Biochemist: The starting design is a nanobody against a BON domain-containing protein from Cupriavidus.

The target sequence, possibly one domain of the protein, is: MATQNYFGYVVRGSARPLADALFEASVSVERDGQTVILSGPLGSHRTLERAMAEGIAWGKVWIDMRELGYTDIRGSQRKTGLRTN

The nanobody sequence is: QLQLVESGGGLVQPGGSLRLSCEASGFTSSRNPVGWYRQAPGKQRELVAFISSGGSAGYADSVKGRFTISRDNAKNTVYLQMNSLRPEDTAIYYCATIVRRSPYSRGYETYWGKGTPVTVSS

Computed backbone of the complex, before any changes:
Amino acid sequence: MATQNYFGYVVRGSARPLADALFEASVSVERDGQTVILSGPLGSHRTLERAMAEGIAWGKVWIDMRELGYTDIRGSQRKTGLRTN
Amino acid sequence: QLQLVESGGGLVQPGGSLRLSCEASGFTSSRNPVGWYRQAPGKQRELVAFISSGGSAGYADSVKGRFTISRDNAKNTVYLQMNSLRPEDTAIYYCATIVRRSPYSRGYETYWGKGTPVTVSS
Repeated sequence: MATQNYFGYVVRGSARPLADALFEASVSVERDGQTVILSGPLGSHRTLERAMAEGIAWGKVWIDMRELGYTDIRGSQRKTGLRTN
Repeated sequence: QLQLVESGGGLVQPGGSLRLSCEASGFTSSRNPVGWYRQAPGKQRELVAFISSGGSAGYADSVKGRFTISRDNAKNTVYLQMNSLRPEDTAIYYCATIVRRSPYSRGYETYWGKGTPVTVSS
């Protein structure tokens, strides 16, 4: 399992062994000690490391999309903060 | 330039169903994540469903089990099937996508649809 902090969220990328030496990616995202999303299966990968990295990548995009909802609809911007005035 | 157009909103009774569509034009969007959002009057816009570029979906707790997001890459369209609708689902529904424009930029560019209103009322 790999863990990364991202804009106040904790992103935990995981891999589950499958048949044929593949690994199933998944991710959990937490904020303030509470899980805000569990992705479910995200696909198969040839290594444990790639599966965990894909889980992390999915979680970070989900965070970006979630935070985008909080911006003004007129404020289409390229920001890590995701807030526009 | 990528544009998104929502359709399928309308008036429906509680317990009913609607299928929203988000059609991308100007470019193939199959390699970008798409989210469905909703905003009720006086409330903050919230993400209700998300589909990754790989097709994996995530849902807000308030809609899990009732809403299903899916993608038809041949039609360049993302759908939101909304079942068991409740009055609290009344909102304007928007789709959006994000794209990283440049490796030298620390952000992403967003593309929003115009919104499609959904009213759930007796």

How does it sit on the target?

Structural biologist: It covers a helical stretch, using much of its framework. With each chain numbered sequentially, not by an antibody scheme, binder Pro33, Tyr37, Leu47, Phe50 and Ile98 together cover target Trp58, Val61, Trp62 and Met65. Binder Thr110 and Trp112 meet target Leu68, while binder Tyr37 and Arg45 hydrogen-bond to the target backbone. Every structure and every gain, loss or tie here is computed, not measured.

Biochemist: What does p.Phe50Met do in the binder's CDR2?

Structural biologist: Predicted affinity rises, and this variant becomes the parent sequence, on which further edits are made. Methionine lies against target Trp58, Val61, Trp62 and Met65, just as phenylalanine does, and binder Lys64 gains a hydrogen bond to the backbone of target Leu38. A flexible side chain may fit this hydrophobic patch more easily than a rigid ring.

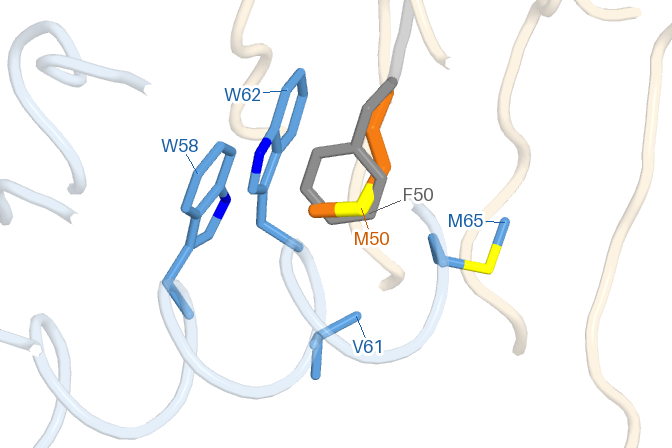
The p.Phe50Met edit is shown with the old side chain gray, the new one orange, and target Trp58, Val61, Trp62 and Met65 blue. Only one of the repeated predictions is pictured each time, with dashes for its possible hydrogen bonds; the text goes by what most predictions agree on, which may be fewer bonds.

Biochemist: And p.Val34Glu, in CDR1?

Structural biologist: It is predicted to impair binding, so valine stays. Either residue only grazes target Met65, so the contacts don't explain the result. A charge may be poorly tolerated in this part of the nanobody's fold.

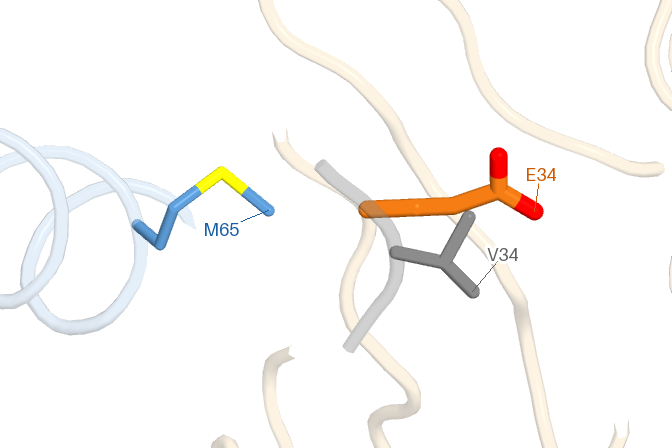
The p.Val34Glu edit is shown with target Met65.

Biochemist: What about p.Met50Phe together with p.Tyr104Gly and p.Thr110Ala in CDR3?

Structural biologist: Predicted affinity is about unchanged, and the parent sequence stands. Phe50 keeps target Trp58, Val61 and Trp62 but loses Met65. Binder position 104 has no stable contact either way, and Ala110 still meets target Leu68. Binder Arg100 gains a salt bridge to target Asp64, while binder Ser56 and Lys64 let go of target Leu42 and Leu38, respectively. Gains and losses may cancel, but this variant can't separate them.

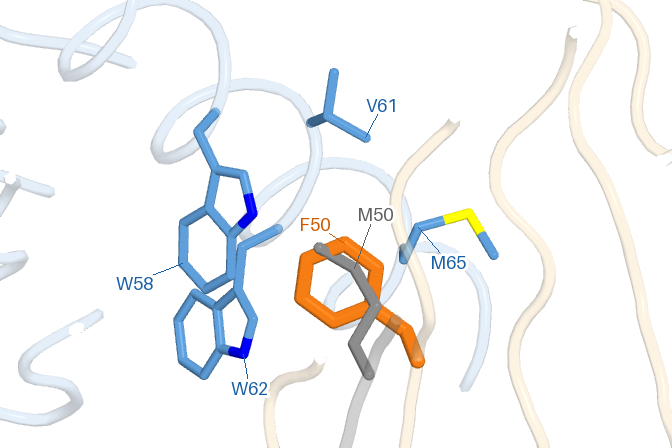
The p.Met50Phe edit is shown with target Trp58, Val61, Trp62 and Met65.

Biochemist: How does p.Ala96Leu fare, at the start of CDR3?

Structural biologist: Predicted affinity falls sharply, and alanine is kept. Ala96 lies just within reach of target Met65. The leucine variant has no reliable placement on the target, so I can only infer that there is too little room for a larger, branched side chain.

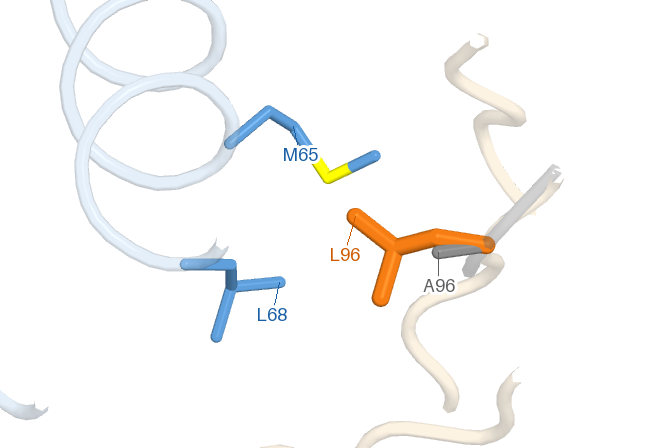
The p.Ala96Leu variant is laid onto the earlier design's pose, with target Met65 and Leu68.

Biochemist: And p.Tyr108Asn, further along CDR3?

Structural biologist: That is predicted to boost binding, and it carries forward. In the parent sequence, Tyr108 only brushes target Thr80, and asparagine has no lasting contact at all. The binder shifts on the target, but no new contact accounts for the gain.

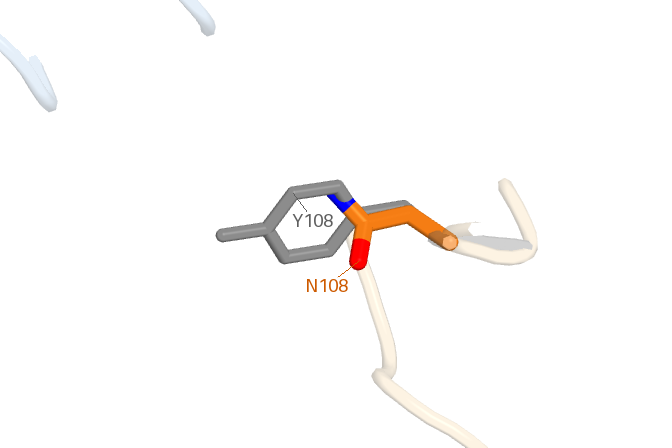
The p.Tyr108Asn edit is shown with the old binder laid onto the new pose and no target residue close enough to draw.

Biochemist: What happens next door with p.Gly107Asp?

Structural biologist: Predicted affinity decreases, so glycine remains. Neither residue holds a contact with the target. The pose moves, and binder Ile98 comes against target Asp64, which doesn't explain a loss. Perhaps the loop needs glycine's flexibility or is disturbed by the charge.

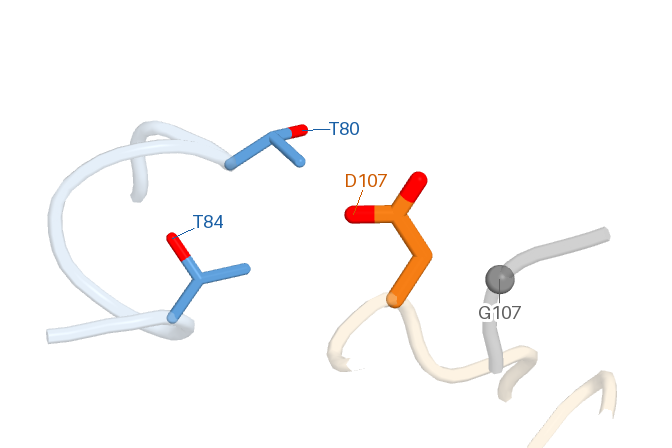
The p.Gly107Asp edit is shown with target Thr80 and Thr84.

Biochemist: What about p.Tyr59Met, in CDR2?

Structural biologist: It is predicted to destabilize the complex greatly and is set aside. Both side chains merely skim target Ile37 and Trp62, yet the binder changes position. The contacts offer little explanation, though the aromatic ring may brace CDR2 in a way methionine can't.

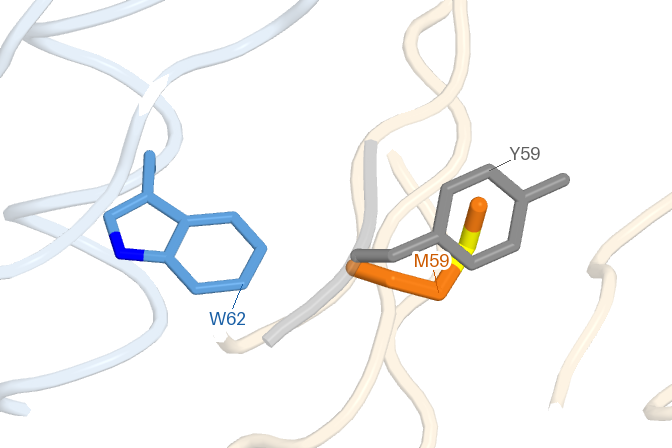
The p.Tyr59Met edit is shown with target Trp62.

Biochemist: And p.Thr110Ala on its own?

Structural biologist: Predicted affinity increases, and Ala110 joins the parent sequence. Like threonine, alanine rests against target Leu68, although the pose adjusts. A small nonpolar group plausibly suits that leucine better than a branched one carrying a hydroxyl.

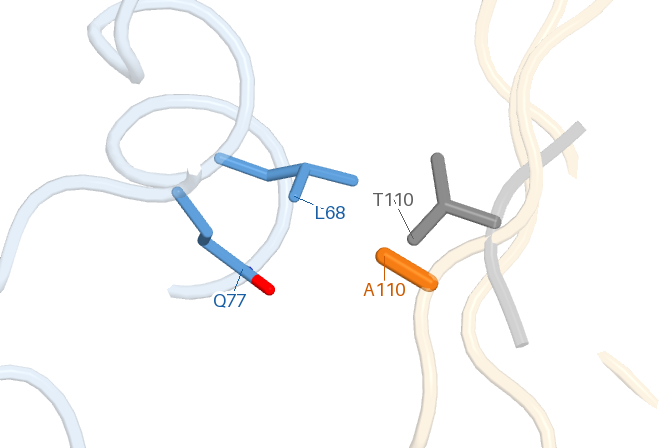
The p.Thr110Ala edit is shown with target Leu68 and Gln77.

Biochemist: How does p.Ile98Ala do, also in CDR3?

Structural biologist: It is predicted to diminish binding severely, so isoleucine stays. Ile98 spans target Asp64, Met65 and Leu68, whereas alanine hardly reaches Met65. The pose changes, and binder Pro33 also loses target Met65. The shorter side chain probably leaves a hydrophobic part of the helix poorly covered.

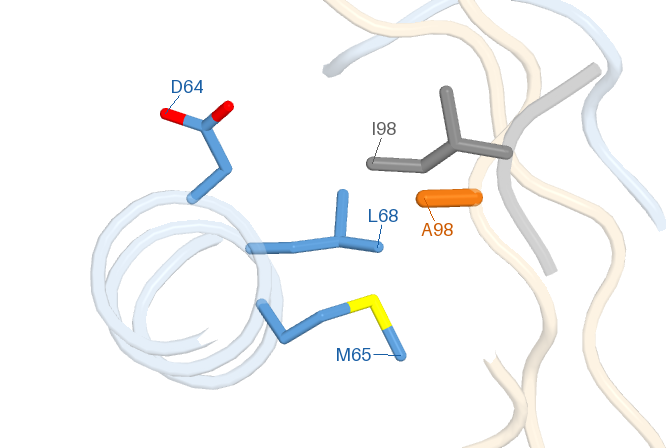
The p.Ile98Ala edit is shown with target Asp64, Met65 and Leu68.

Biochemist: What does p.Met50Phe do alone in the current parent sequence?

Structural biologist: Predicted affinity falls steeply, and Met50 is retained. The ring still meets target Trp58, Val61 and Trp62, but not Met65. The binder moves, and its Ser56 loses both packing and a hydrogen bond at target Leu42, along with a hydrogen bond to target Trp58. This again suggests that methionine seats CDR2 better. In the earlier combined variant, Ala110 may have offset the cost of phenylalanine.

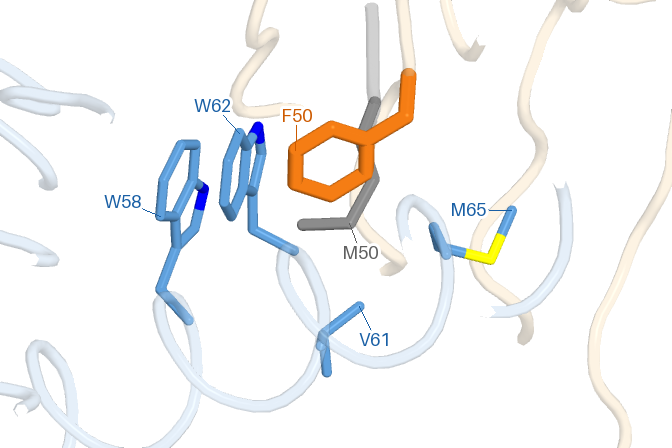
The p.Met50Phe edit is shown beside target Trp58, Val61, Trp62 and Met65.

Biochemist: And p.Gly35Trp, in CDR1?

Structural biologist: Predicted affinity decreases drastically, so the edit is dropped. Gly35 makes only glancing contact with target Met65, and with tryptophan no dependable pose emerges. Glycine's lack of a side chain may be what lets the target helix come so close.

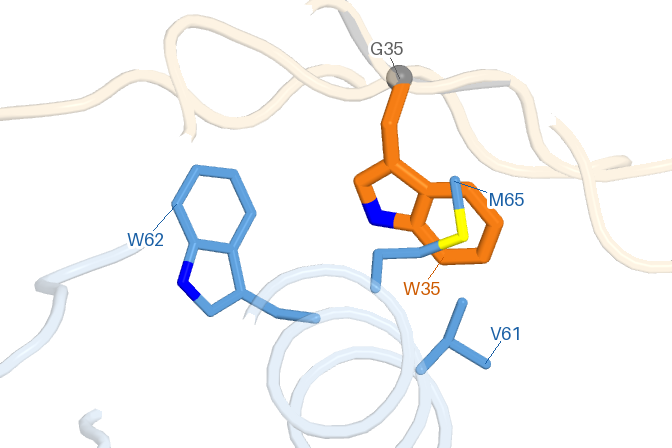
The p.Gly35Trp variant is laid onto the earlier design's pose, with target Val61, Trp62 and Met65.

Biochemist: What about p.Gly58Leu, in the binder's CDR2?

Structural biologist: It is predicted to impair binding greatly, and the parent sequence stands. Glycine lightly touches target Ile37, Trp58 and Trp62, while leucine presses against these and Ser39. But the pose shifts, binder Ser56 loses its hydrogen bonds to target Leu42 and Trp58, and binder Lys64 loses its bond to target Leu38. The added bulk seems to gain local packing by prying its neighbors away.

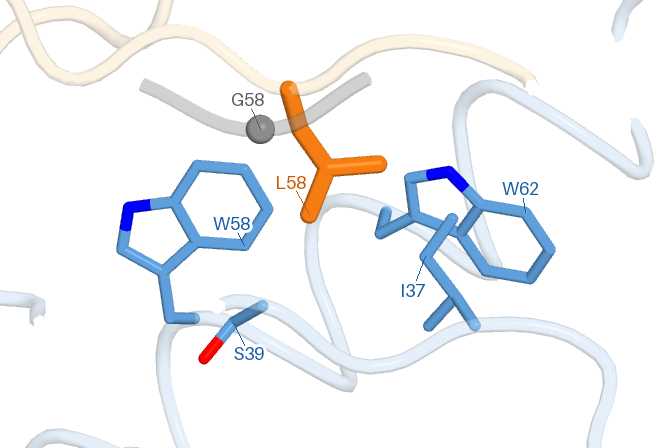
The p.Gly58Leu edit is shown with target Ile37, Ser39, Trp58 and Trp62.

Biochemist: How does p.Gly35Phe fare?

Structural biologist: This variant is predicted to destabilize the complex severely, so Gly35 stays. Where glycine sits at the edge of target Met65, phenylalanine leaves the binder without a trustworthy placement. As with tryptophan, crowding is the likely cause, although small replacements are untested.

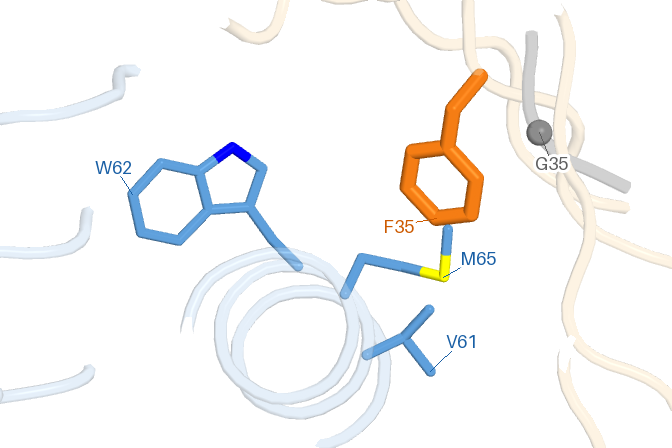
The p.Gly35Phe variant is laid onto the earlier design's pose, with target Val61, Trp62 and Met65.

Biochemist: And p.Ile98Leu?

Structural biologist: Predicted affinity holds roughly level, and the parent sequence keeps isoleucine. Leucine maintains contact with target Asp64 and Met65 but gives up Leu68. Set beside the alanine variant, this suggests that hydrophobic bulk over target Asp64 and Met65 matters more than the exact branching.

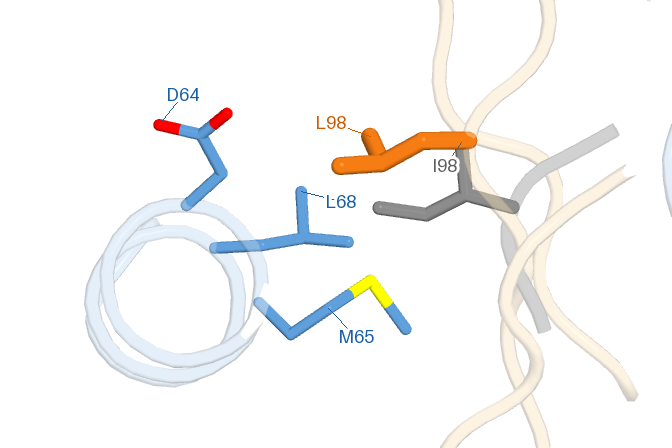
The p.Ile98Leu edit is shown with target Asp64, Met65 and Leu68.

Biochemist: What does p.Tyr59Phe do?

Structural biologist: It leaves predicted binding about the same and isn't carried forward. Phenylalanine has the same faint contact with target Ile37 and Trp62 as tyrosine. The hydroxyl therefore looks dispensable, while the methionine variant points to the ring as the useful part.

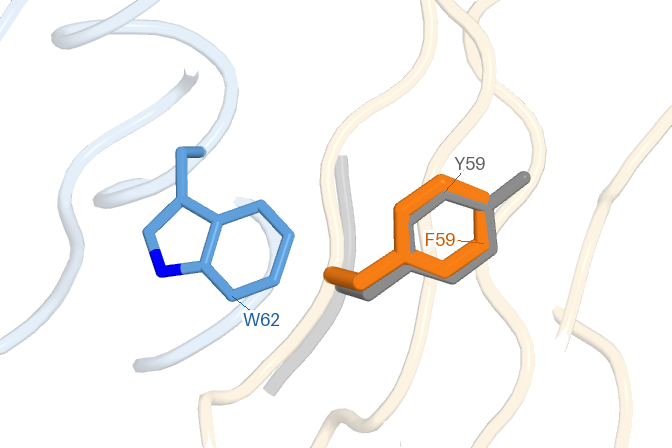
The p.Tyr59Phe edit is shown with target Trp62.

Biochemist: What about p.Ser56Phe in CDR2 together with p.Arg100Tyr and p.Asn108Tyr in CDR3?

Structural biologist: The combination is predicted to improve binding, and all three edits are kept. Phe56 gives up serine's hydrogen bond to the backbone of target Leu42, but lies against Leu42 and Gly43, and its own backbone still bonds to target Trp58.

Binder positions 100 and 108, without stable contacts in the parent sequence, now both reach the helix. Tyr100 rests on target Val61 and Asp64 and hydrogen-bonds to that aspartate, which Tyr108 also touches. Binder Arg106 gains a salt bridge to target Asp64, plus packing and a hydrogen bond with target Tyr6. In exchange, binder Pro33 loses target Met65, and binder Ile98 loses target Leu68.

Giving the aspartate a hydrogen-bond donor and a positive partner plausibly helps, but no single edit can take the credit. Since replacing Tyr108 raises predicted affinity in an earlier variant, its value may depend on its surroundings.

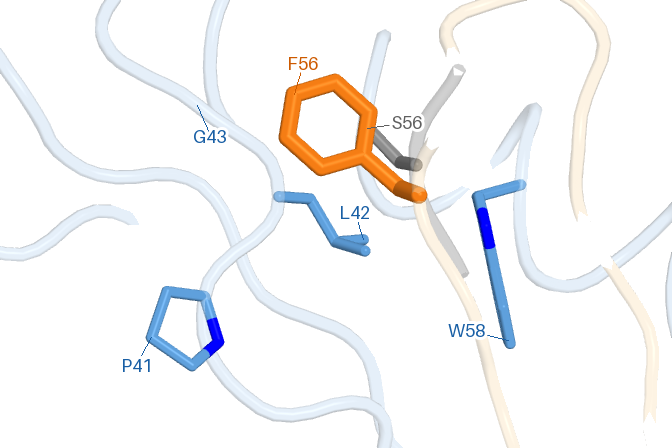
The p.Ser56Phe edit is shown with target Pro41, Leu42, Gly43 and Trp58.

Biochemist: Which design comes out best overall?

Structural biologist: That variant, with predicted affinity far above the starting design's. It carries p.Phe50Met, p.Ser56Phe, p.Arg100Tyr and p.Thr110Ala, with position 108 back at its original tyrosine.

Its sequence is: QLQLVESGGGLVQPGGSLRLSCEASGFTSSRNPVGWYRQAPGKQRELVAMISSGGFAGYADSVKGRFTISRDNAKNTVYLQMNSLRPEDTAIYYCATIVYRSPYSRGYEAYWGKGTPVTVSS

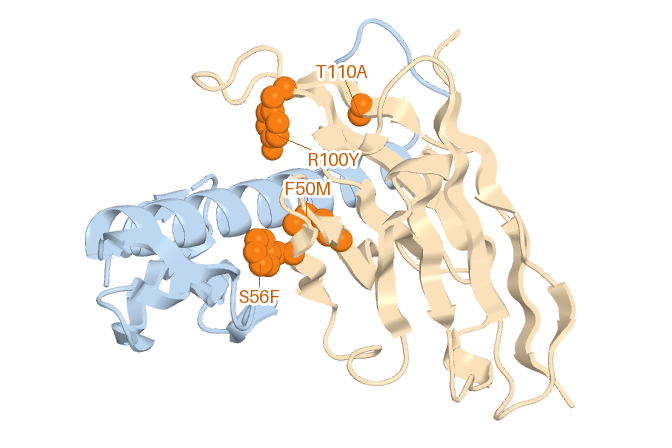
The whole final complex is shown with the target pale blue, the binder pale orange, and side chains that differ from the start as orange spheres.

Biochemist: So what does this target want from a binder?

Structural biologist: The predictions favor a close hydrophobic fit over target Trp58, Val61, Trp62, Met65 and Leu68. Binder Pro33, Tyr37, Arg45, Leu47 and Trp112 supply much of the interface, though no variant tests them. Among the edited positions, the preference is for flexible methionine at 50, a bulky aliphatic residue at 98, small alanine at 110 and an aromatic ring at 59. Binder Phe56, Tyr100 and Tyr108 are favored as a group, with the phenylalanine against the target's Leu42 and Gly43, and the tyrosines joining binder Arg106 around target Asp64.

The predictions disfavor bulky replacements for binder Gly35, Gly58 and Ala96, and the acidic residues tried at 34 and 107. They also argue against cutting position 98 down to alanine, removing the ring at 59 or restoring phenylalanine at 50. Where a small binder residue sits close to the target helix, they favor keeping it small.